The target was a MoaD/ThiS family protein.

Target sequence: MRGKNLNITVNLIATFKMLAGKSSLSLAMENGQSVLDAFFRVLEMVPALKPHWLGQDGQPQVFVHVFLNGNDAATLADGMQTKLHDGDCLDFIPPVAGG

Starting binder sequence: MSMEEIFAEIDKLEAELKKAGTIEELEKVYNELDAWQQYVRGALLAVNAMESTPETLDALGQYIRVMKRISAAKAEAERRIDRLKRAMQ

Backbone model:
Amino acid sequence: MRGKNLNITVNLIATFKMLAGKSSLSLAMENGQSVLDAFFRVLEMVPALKPHWLGQDGQPQVFVHVFLNGNDAATLADGMQTKLHDGDCLDFIPPVAGG
Amino acid sequence: MSMEEIFAEIDKLEAELKKAGTIEELEKVYNELDAWQQYVRGALLAVNAMESTPETLDALGQYIRVMKRISAAKAEAERRIDRLKRAMQ
């Protein structure tokens, strides 16, 4: 059971910050885990985000954007399945109305 | 730096991306976009740490739109570099 733990910084942007009551948190994750794994780990820590992050089928909402180290995960080859590394930063960004 | 000035610089880099035809030109644009990404992300996180007001929420929205544009442009540059490298195989 002993494996390398990844220390992941999570930033909750705008309305997600307000729902969580904090702008950031830390995750301890395992080698081989992905952005999508981190998504669900944040929901375990901050259940108030569930109605905003999940659809009725329990799947991630298309309008929740995740940036990995500044890059929109949707633009990466593996998308939400992109593997995480120690020290990675994830920014969870709500949909933006207007312009 | 104003949001108008930031948008103008990103407009310029997107235009440079369209004109780029070599791996070297694409890498140059990618690196410039990456530098802008670091700057804009730092500003976004700084504003996000402030107490939420209509003004800070508006600023966050604008920074988010810039971040999305930068990410899309970087990904396009990277895809084109990969295609050119494969063609050289």

All structures and binding effects described here are model predictions, and experiments might show something different.

The first variant was N48L, in helix 2 of the binder. The asparagine had hydrogen-bonded to the backbone of target L12 and A14 and rested against I13, while its own backbone bonded to target K17. Predicted binding was much weaker than for the starting design, which remained the running best. Leucine kept only the contact with I13, and the bond from the backbone of binder M50 to target K17 disappeared too. Leucine is close to asparagine in size, so the likely problem was chemical: a hydrocarbon side chain has nothing to offer exposed backbone polar groups.

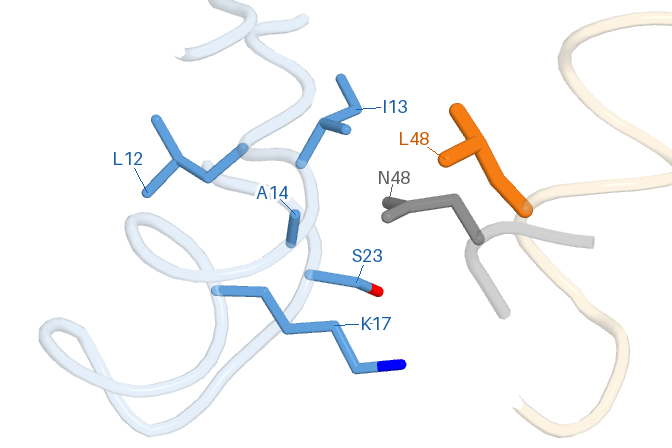
N48L beside target L12, I13, A14 and K17, with the old side chain in gray, the new one in orange and target residues in blue. The close-ups each come from a single predicted structure, whose polar contacts are dashed; only those that persist from model to model count as bonds in the text.

R41H, also in helix 2, replaced an arginine that formed a salt bridge with target D91. Predicted affinity was higher, and this variant became the running best. The histidine hydrogen-bonded to D91 and lay against both that residue and target G70, although binder S71 lost its bond to the G70 backbone. A compact ring probably suited this spot better than a long, flexible arginine, since it could give the aspartate a polar partner while fitting closely against the surface.

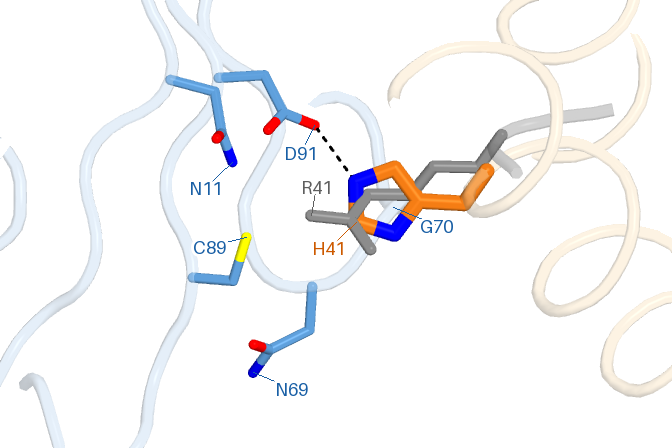
R41H with target N69, G70, C89 and D91.

With H41 in place, G61L put a side chain on a helix 3 glycine that had only grazed target A97. The replacement was predicted to be harmless but no real help, and it was not kept. The leucine reached target V96. That contact lay near the end of the target chain and may have been too peripheral to matter.

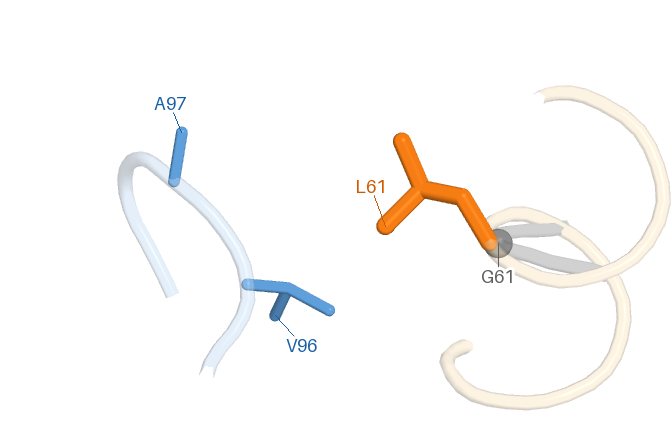
G61L near target V96 and A97.

L45F enlarged a helix 2 leucine that sat against target N11. Predicted binding was weaker than for the running best. The phenylalanine made only glancing contact with N11, and binder H41, a turn away, shifted its packing from target D91 to C89. The rigid ring apparently could not settle into the place the leucine had occupied.

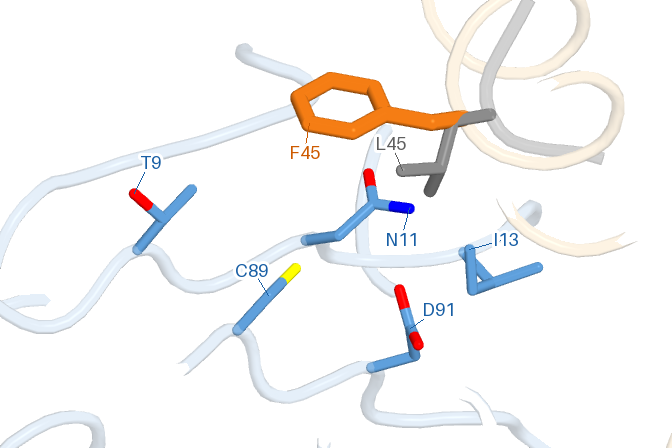
L45F among target N11, I13, C89 and D91.

N48D exchanged the amide that bonded to the backbone of target L12 and A14 for a carboxylate of nearly the same shape. Predicted affinity was essentially unchanged, and the asparagine stayed. Aspartate held on to the A14 bond and the contact with target I13, and it added a salt bridge to target K17. It gave up the L12 bond, while binder M50 and S52 lost their bonds to K17. This looked like an even trade, in which a small polar residue still engaged the target backbone and the new charge pairing made up for the losses.

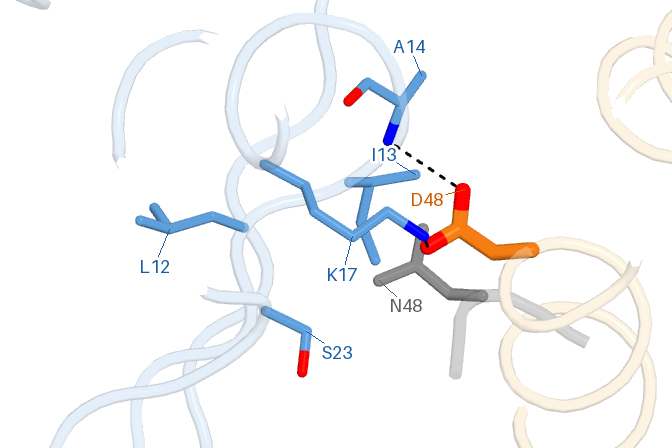
N48D with target L12, I13, A14 and K17.

In helix 3, A72M lengthened an alanine that just brushed target T75. It made no appreciable difference to predicted binding and was set aside. Methionine scarcely reached T75 either, although the neighboring binder S71 now leaned on it. Position 72 seemed to lie at the rim of the interface, where extra length had little to meet.

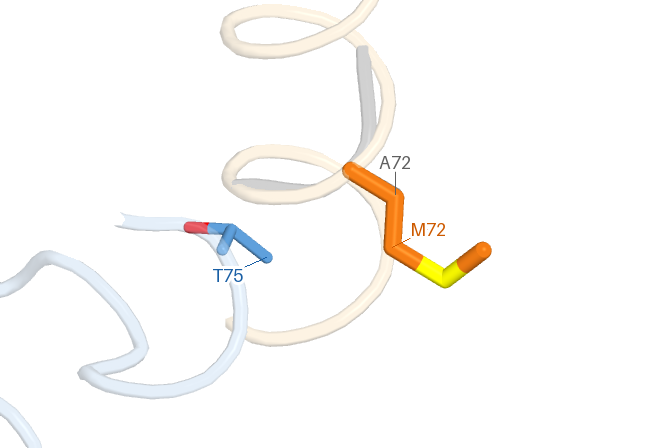
A72M next to target T75.

A72Y tried an aromatic ring in place of the same alanine, with its marginal contact to target T75. Predicted affinity again stayed level with the running best, which kept its alanine. The tyrosine did lie against T75, but a contact at the edge presumably buried too little surface to count.

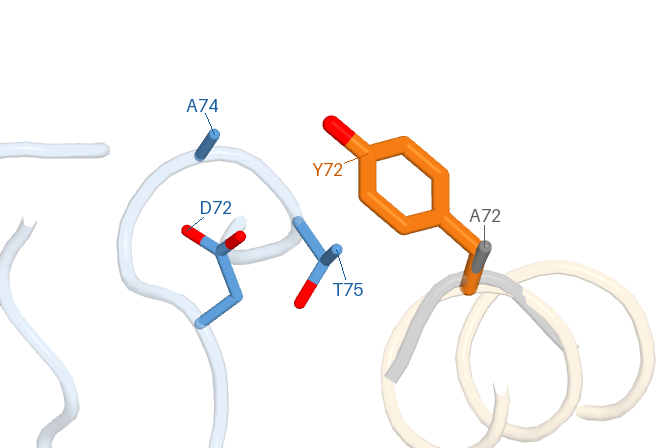
A72Y with target D72, A74 and T75.

I64T placed a smaller, more polar residue in helix 3, where isoleucine had touched target I93 and A97. The replacement was predicted to be helpful, and the running best became R41H+I64T. Threonine retained the I93 contact and also met target F67 and G98. Nearby, the backbone of binder G61 formed a hydrogen bond with that of target A97, and binder L57 and L60 picked up contacts with target A14 and I13, respectively. Gains spread over several turns suggested that trimming the side chain let the helix and the target's tail settle together more closely.

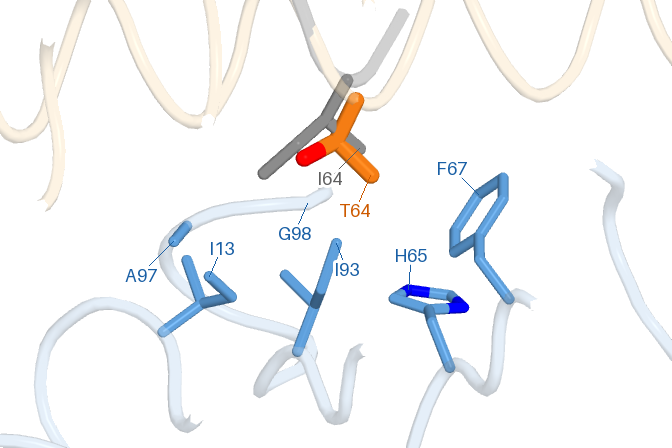
I64T among target F67, I93, A97 and G98.

N48L was then tried on this new background, again removing the amide that bonded to the backbone of target L12 and A14. Predicted affinity was far lower than for the running best. Leucine touched target N11 and I13 but made none of the asparagine's hydrogen bonds, and binder M50 and S52 both let go of target K17. The replacements at 41 and 64 had evidently not relieved the need for a polar side chain here.

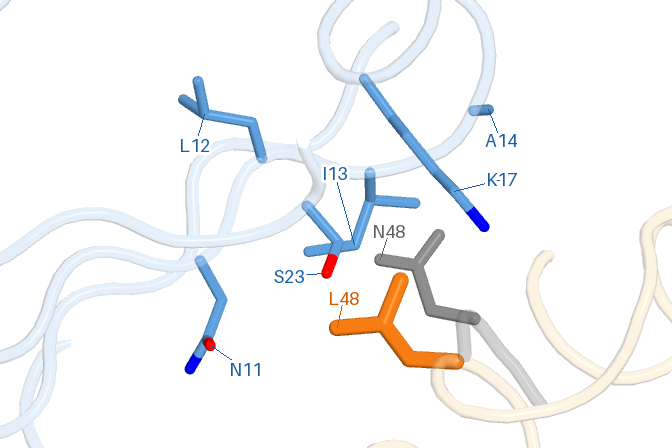
N48L with target N11, L12, I13, A14 and K17.

M67H changed a helix 3 methionine that lay across target F67 and G70. It was predicted to be very harmful. Histidine touched the same residues, so its own contacts did not explain the size of the effect. Elsewhere, binder H41 came away from target G70, and the backbone bond between binder G61 and target A97 was lost. A stiff, polar ring may have been a poor substitute for a pliable, nonpolar chain against the phenylalanine.

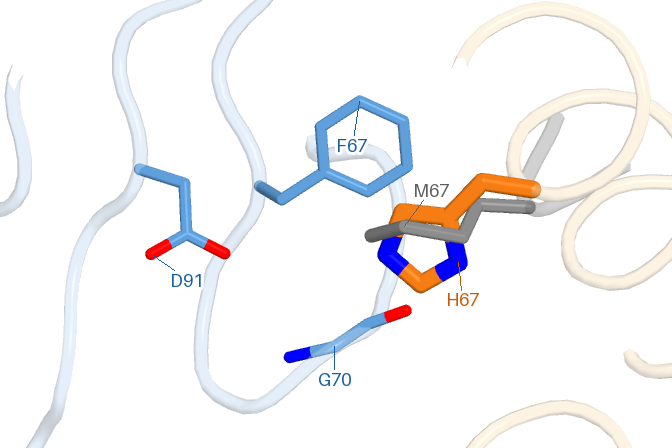
M67H with target F67, G70 and D91.

M67R put a long, charged side chain in place of that methionine on target F67 and G70. Predicted binding was weaker, though the drop was smaller than with histidine. Arginine stayed on F67 and formed a salt bridge with target D91, but lost touch with G70. Its flexible stem probably imitated methionine in part, while the salt bridge did not repay the cost of bringing a charge onto a largely nonpolar patch.

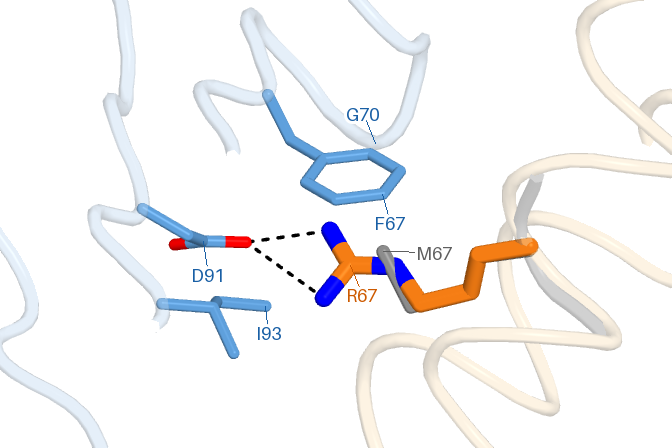
M67R near target F67, G70, D91 and I93.

L45I swapped the leucine resting on target N11 for its isomer. The change was predicted to be harmless, with no gain to carry forward. Isoleucine preserved the N11 contact, while binder H41 moved its packing from target D91 to N69 and C89. Because H41 had shifted similarly with L45F, the phenylalanine's poor fit against N11 became the likelier explanation for that earlier result.

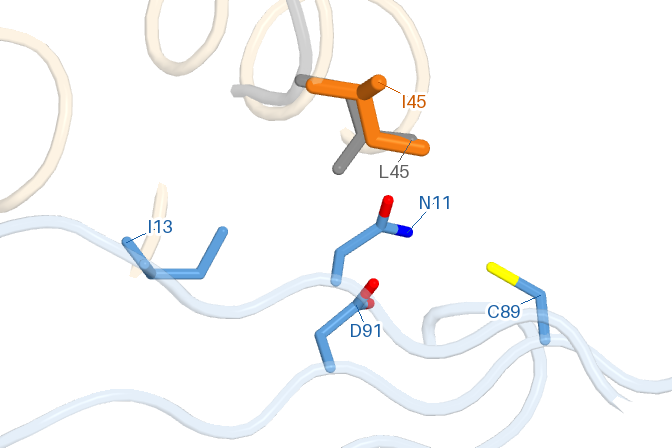
L45I among target N11, I13, C89 and D91.

R65Q removed the charge from a helix 3 arginine that, in the running best, only skimmed target G98 and G99. Predicted affinity hardly moved, and the arginine was retained. Glutamine made faint contact with G98 and nothing else changed, suggesting that the positive charge had contributed little.

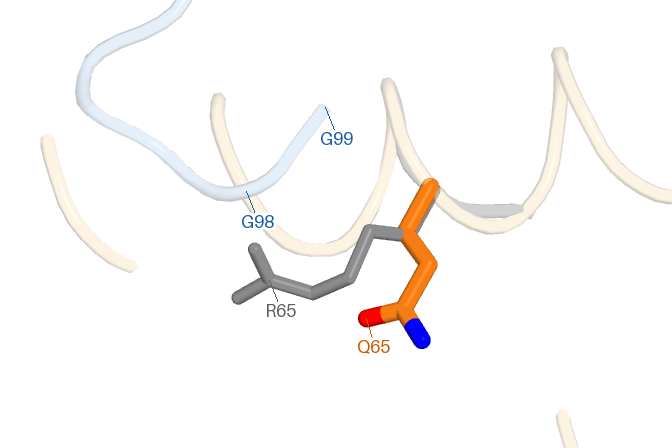
R65Q beside target G98 and G99.

Q37Y replaced a helix 2 glutamine that hydrogen-bonded to the backbone of target G70 and nestled against G70 and N71. This variant had lower predicted affinity. Tyrosine touched target F67 and G70 but lacked the backbone bond, and binder H41 and M67 both lost contact with G70. Binder K74 picked up a bond to the G70 backbone, apparently without making up the difference. The bulky ring probably crowded its neighbors away from this target loop.

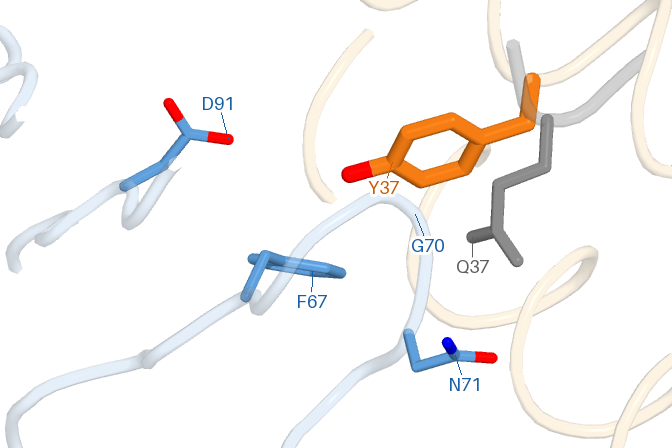
Q37Y with target F67, G70 and N71.

R65I substituted a branched hydrophobic residue for the arginine at the fringe of target G98 and G99. Predicted binding was about as strong as before, so the running best stood. Isoleucine came only marginally within reach of target V96. The bond between binder G61 and target A97 was lost, as was the contact of binder T64 with target G98. Their loss at no clear cost suggested that these contacts with the tail were not the main source of the benefit from I64T.

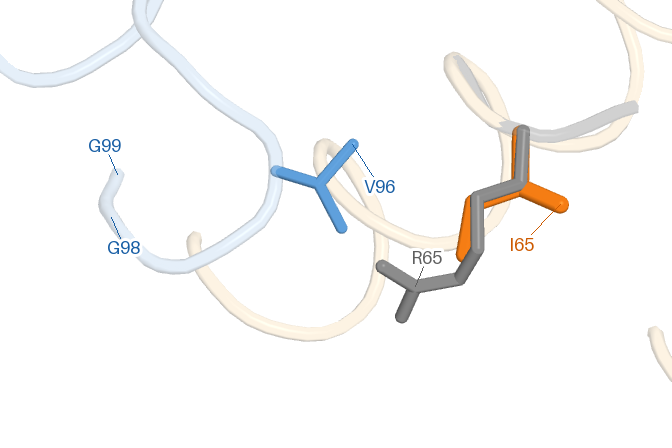
R65I near target V96, G98 and G99.

S71V altered a helix 3 serine that hydrogen-bonded to the backbone of target D72 and fitted against D72 and T75. Predicted binding became much weaker. Valine touched the same residues but, lacking a hydroxyl, could not make the bond. Binder T64 and K68 also lost contact with target F67. The branched side chain likely left a backbone group without a partner and propped the helix slightly away from the target.

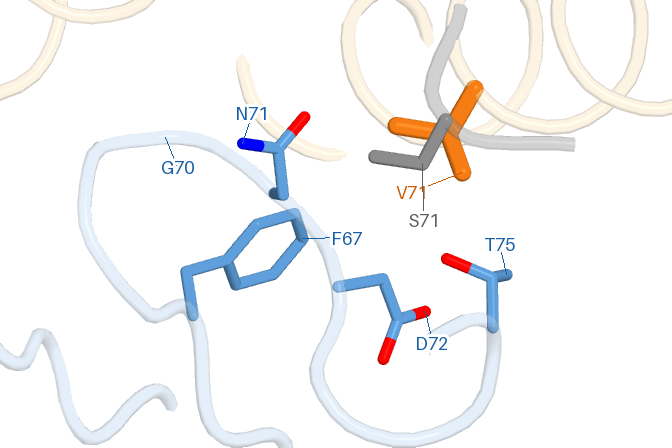
S71V with target F67, N71, D72 and T75.

S71Q offered a longer polar side chain in place of the serine bonded to the backbone of target D72. This too was predicted to be strongly harmful. Glutamine lay against target N71 and D72 and bonded to T75 instead of the D72 backbone, and binder T64 again parted from target F67. Polarity alone was therefore not enough. Both replacements pointed to a tight site that needed a hydrogen-bonding group on a very short side chain.

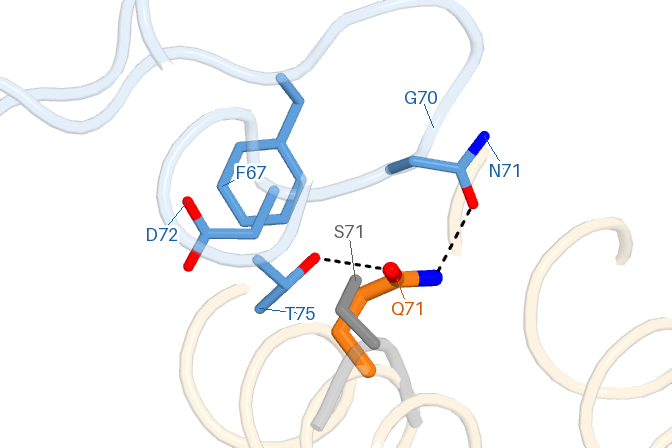
S71Q with target G70, N71, D72 and T75.

N48V introduced a small, branched hydrophobic residue where asparagine bonded to the backbone of target L12 and A14. The result was a far lower predicted affinity. Valine kept the contact with target I13 and the bond from its own backbone to target K17, but the bonds to L12 and A14 were gone. Binder S52 also lost target K17, and binder L60 lost target A14. Of the replacements at 48, only aspartate had kept a side-chain bond to the target backbone, and only aspartate was tolerated, which made that bonding the most plausible requirement.

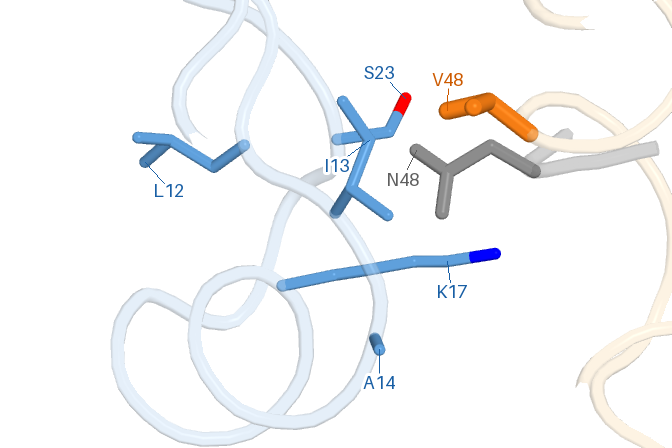
N48V beside target L12, I13, A14 and K17.

K74L replaced a helix 3 lysine that hydrogen-bonded to target N71. The replacement was predicted to be neutral and was not adopted. Leucine hardly reached N71, but binder Q37 formed a hydrogen bond to it, and binder A75 came against target T75. The lysine's bond appeared dispensable, perhaps because the glutamine could take over.

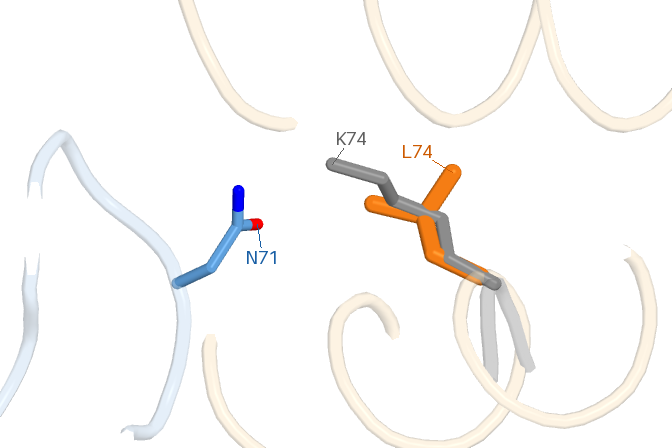
K74L next to target N71.

The best design overall was R41H+I64T, with much stronger predicted binding than the starting design and a confidently modelled interface.

Final binder sequence: MSMEEIFAEIDKLEAELKKAGTIEELEKVYNELDAWQQYVHGALLAVNAMESTPETLDALGQYTRVMKRISAAKAEAERRIDRLKRAMQ

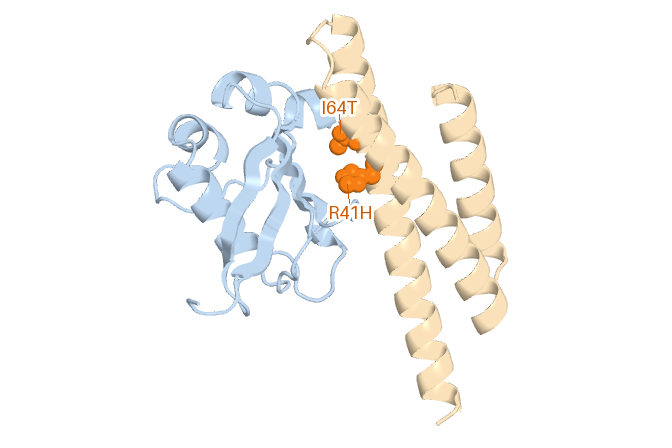
The whole final complex, with the target in pale blue, the binder in pale orange and the side chains of R41H+I64T as orange spheres.

Taken together, the predictions favored a binder that met the target's exposed backbone with polar side chains of the right length. Binder N48, bonded to target L12 and A14, and binder S71, bonded to target D72, were especially sensitive. Position 48 accepted asparagine or aspartate, while position 71 accepted neither alternative to serine. Binder Q37 played a similar part at target G70. Between these anchors, the predictions favored a flexible, nonpolar methionine at binder position 67 over target F67, a compact histidine at 41 beside target D91, a small threonine at 64 against target F67 and I93, and leucine or isoleucine at 45 on target N11.

The changes to avoid, by these predictions, were hydrophobic residues at binder positions 48 and 71, a longer side chain at 71, histidine or arginine at 67, and large aromatic rings at 37 and 45. Binder positions 61, 65, 72 and 74 tolerated what was tried but gained nothing from it. Added bulk never raised predicted affinity, and both helpful replacements put a smaller residue capable of hydrogen bonding at a position already in contact with the target.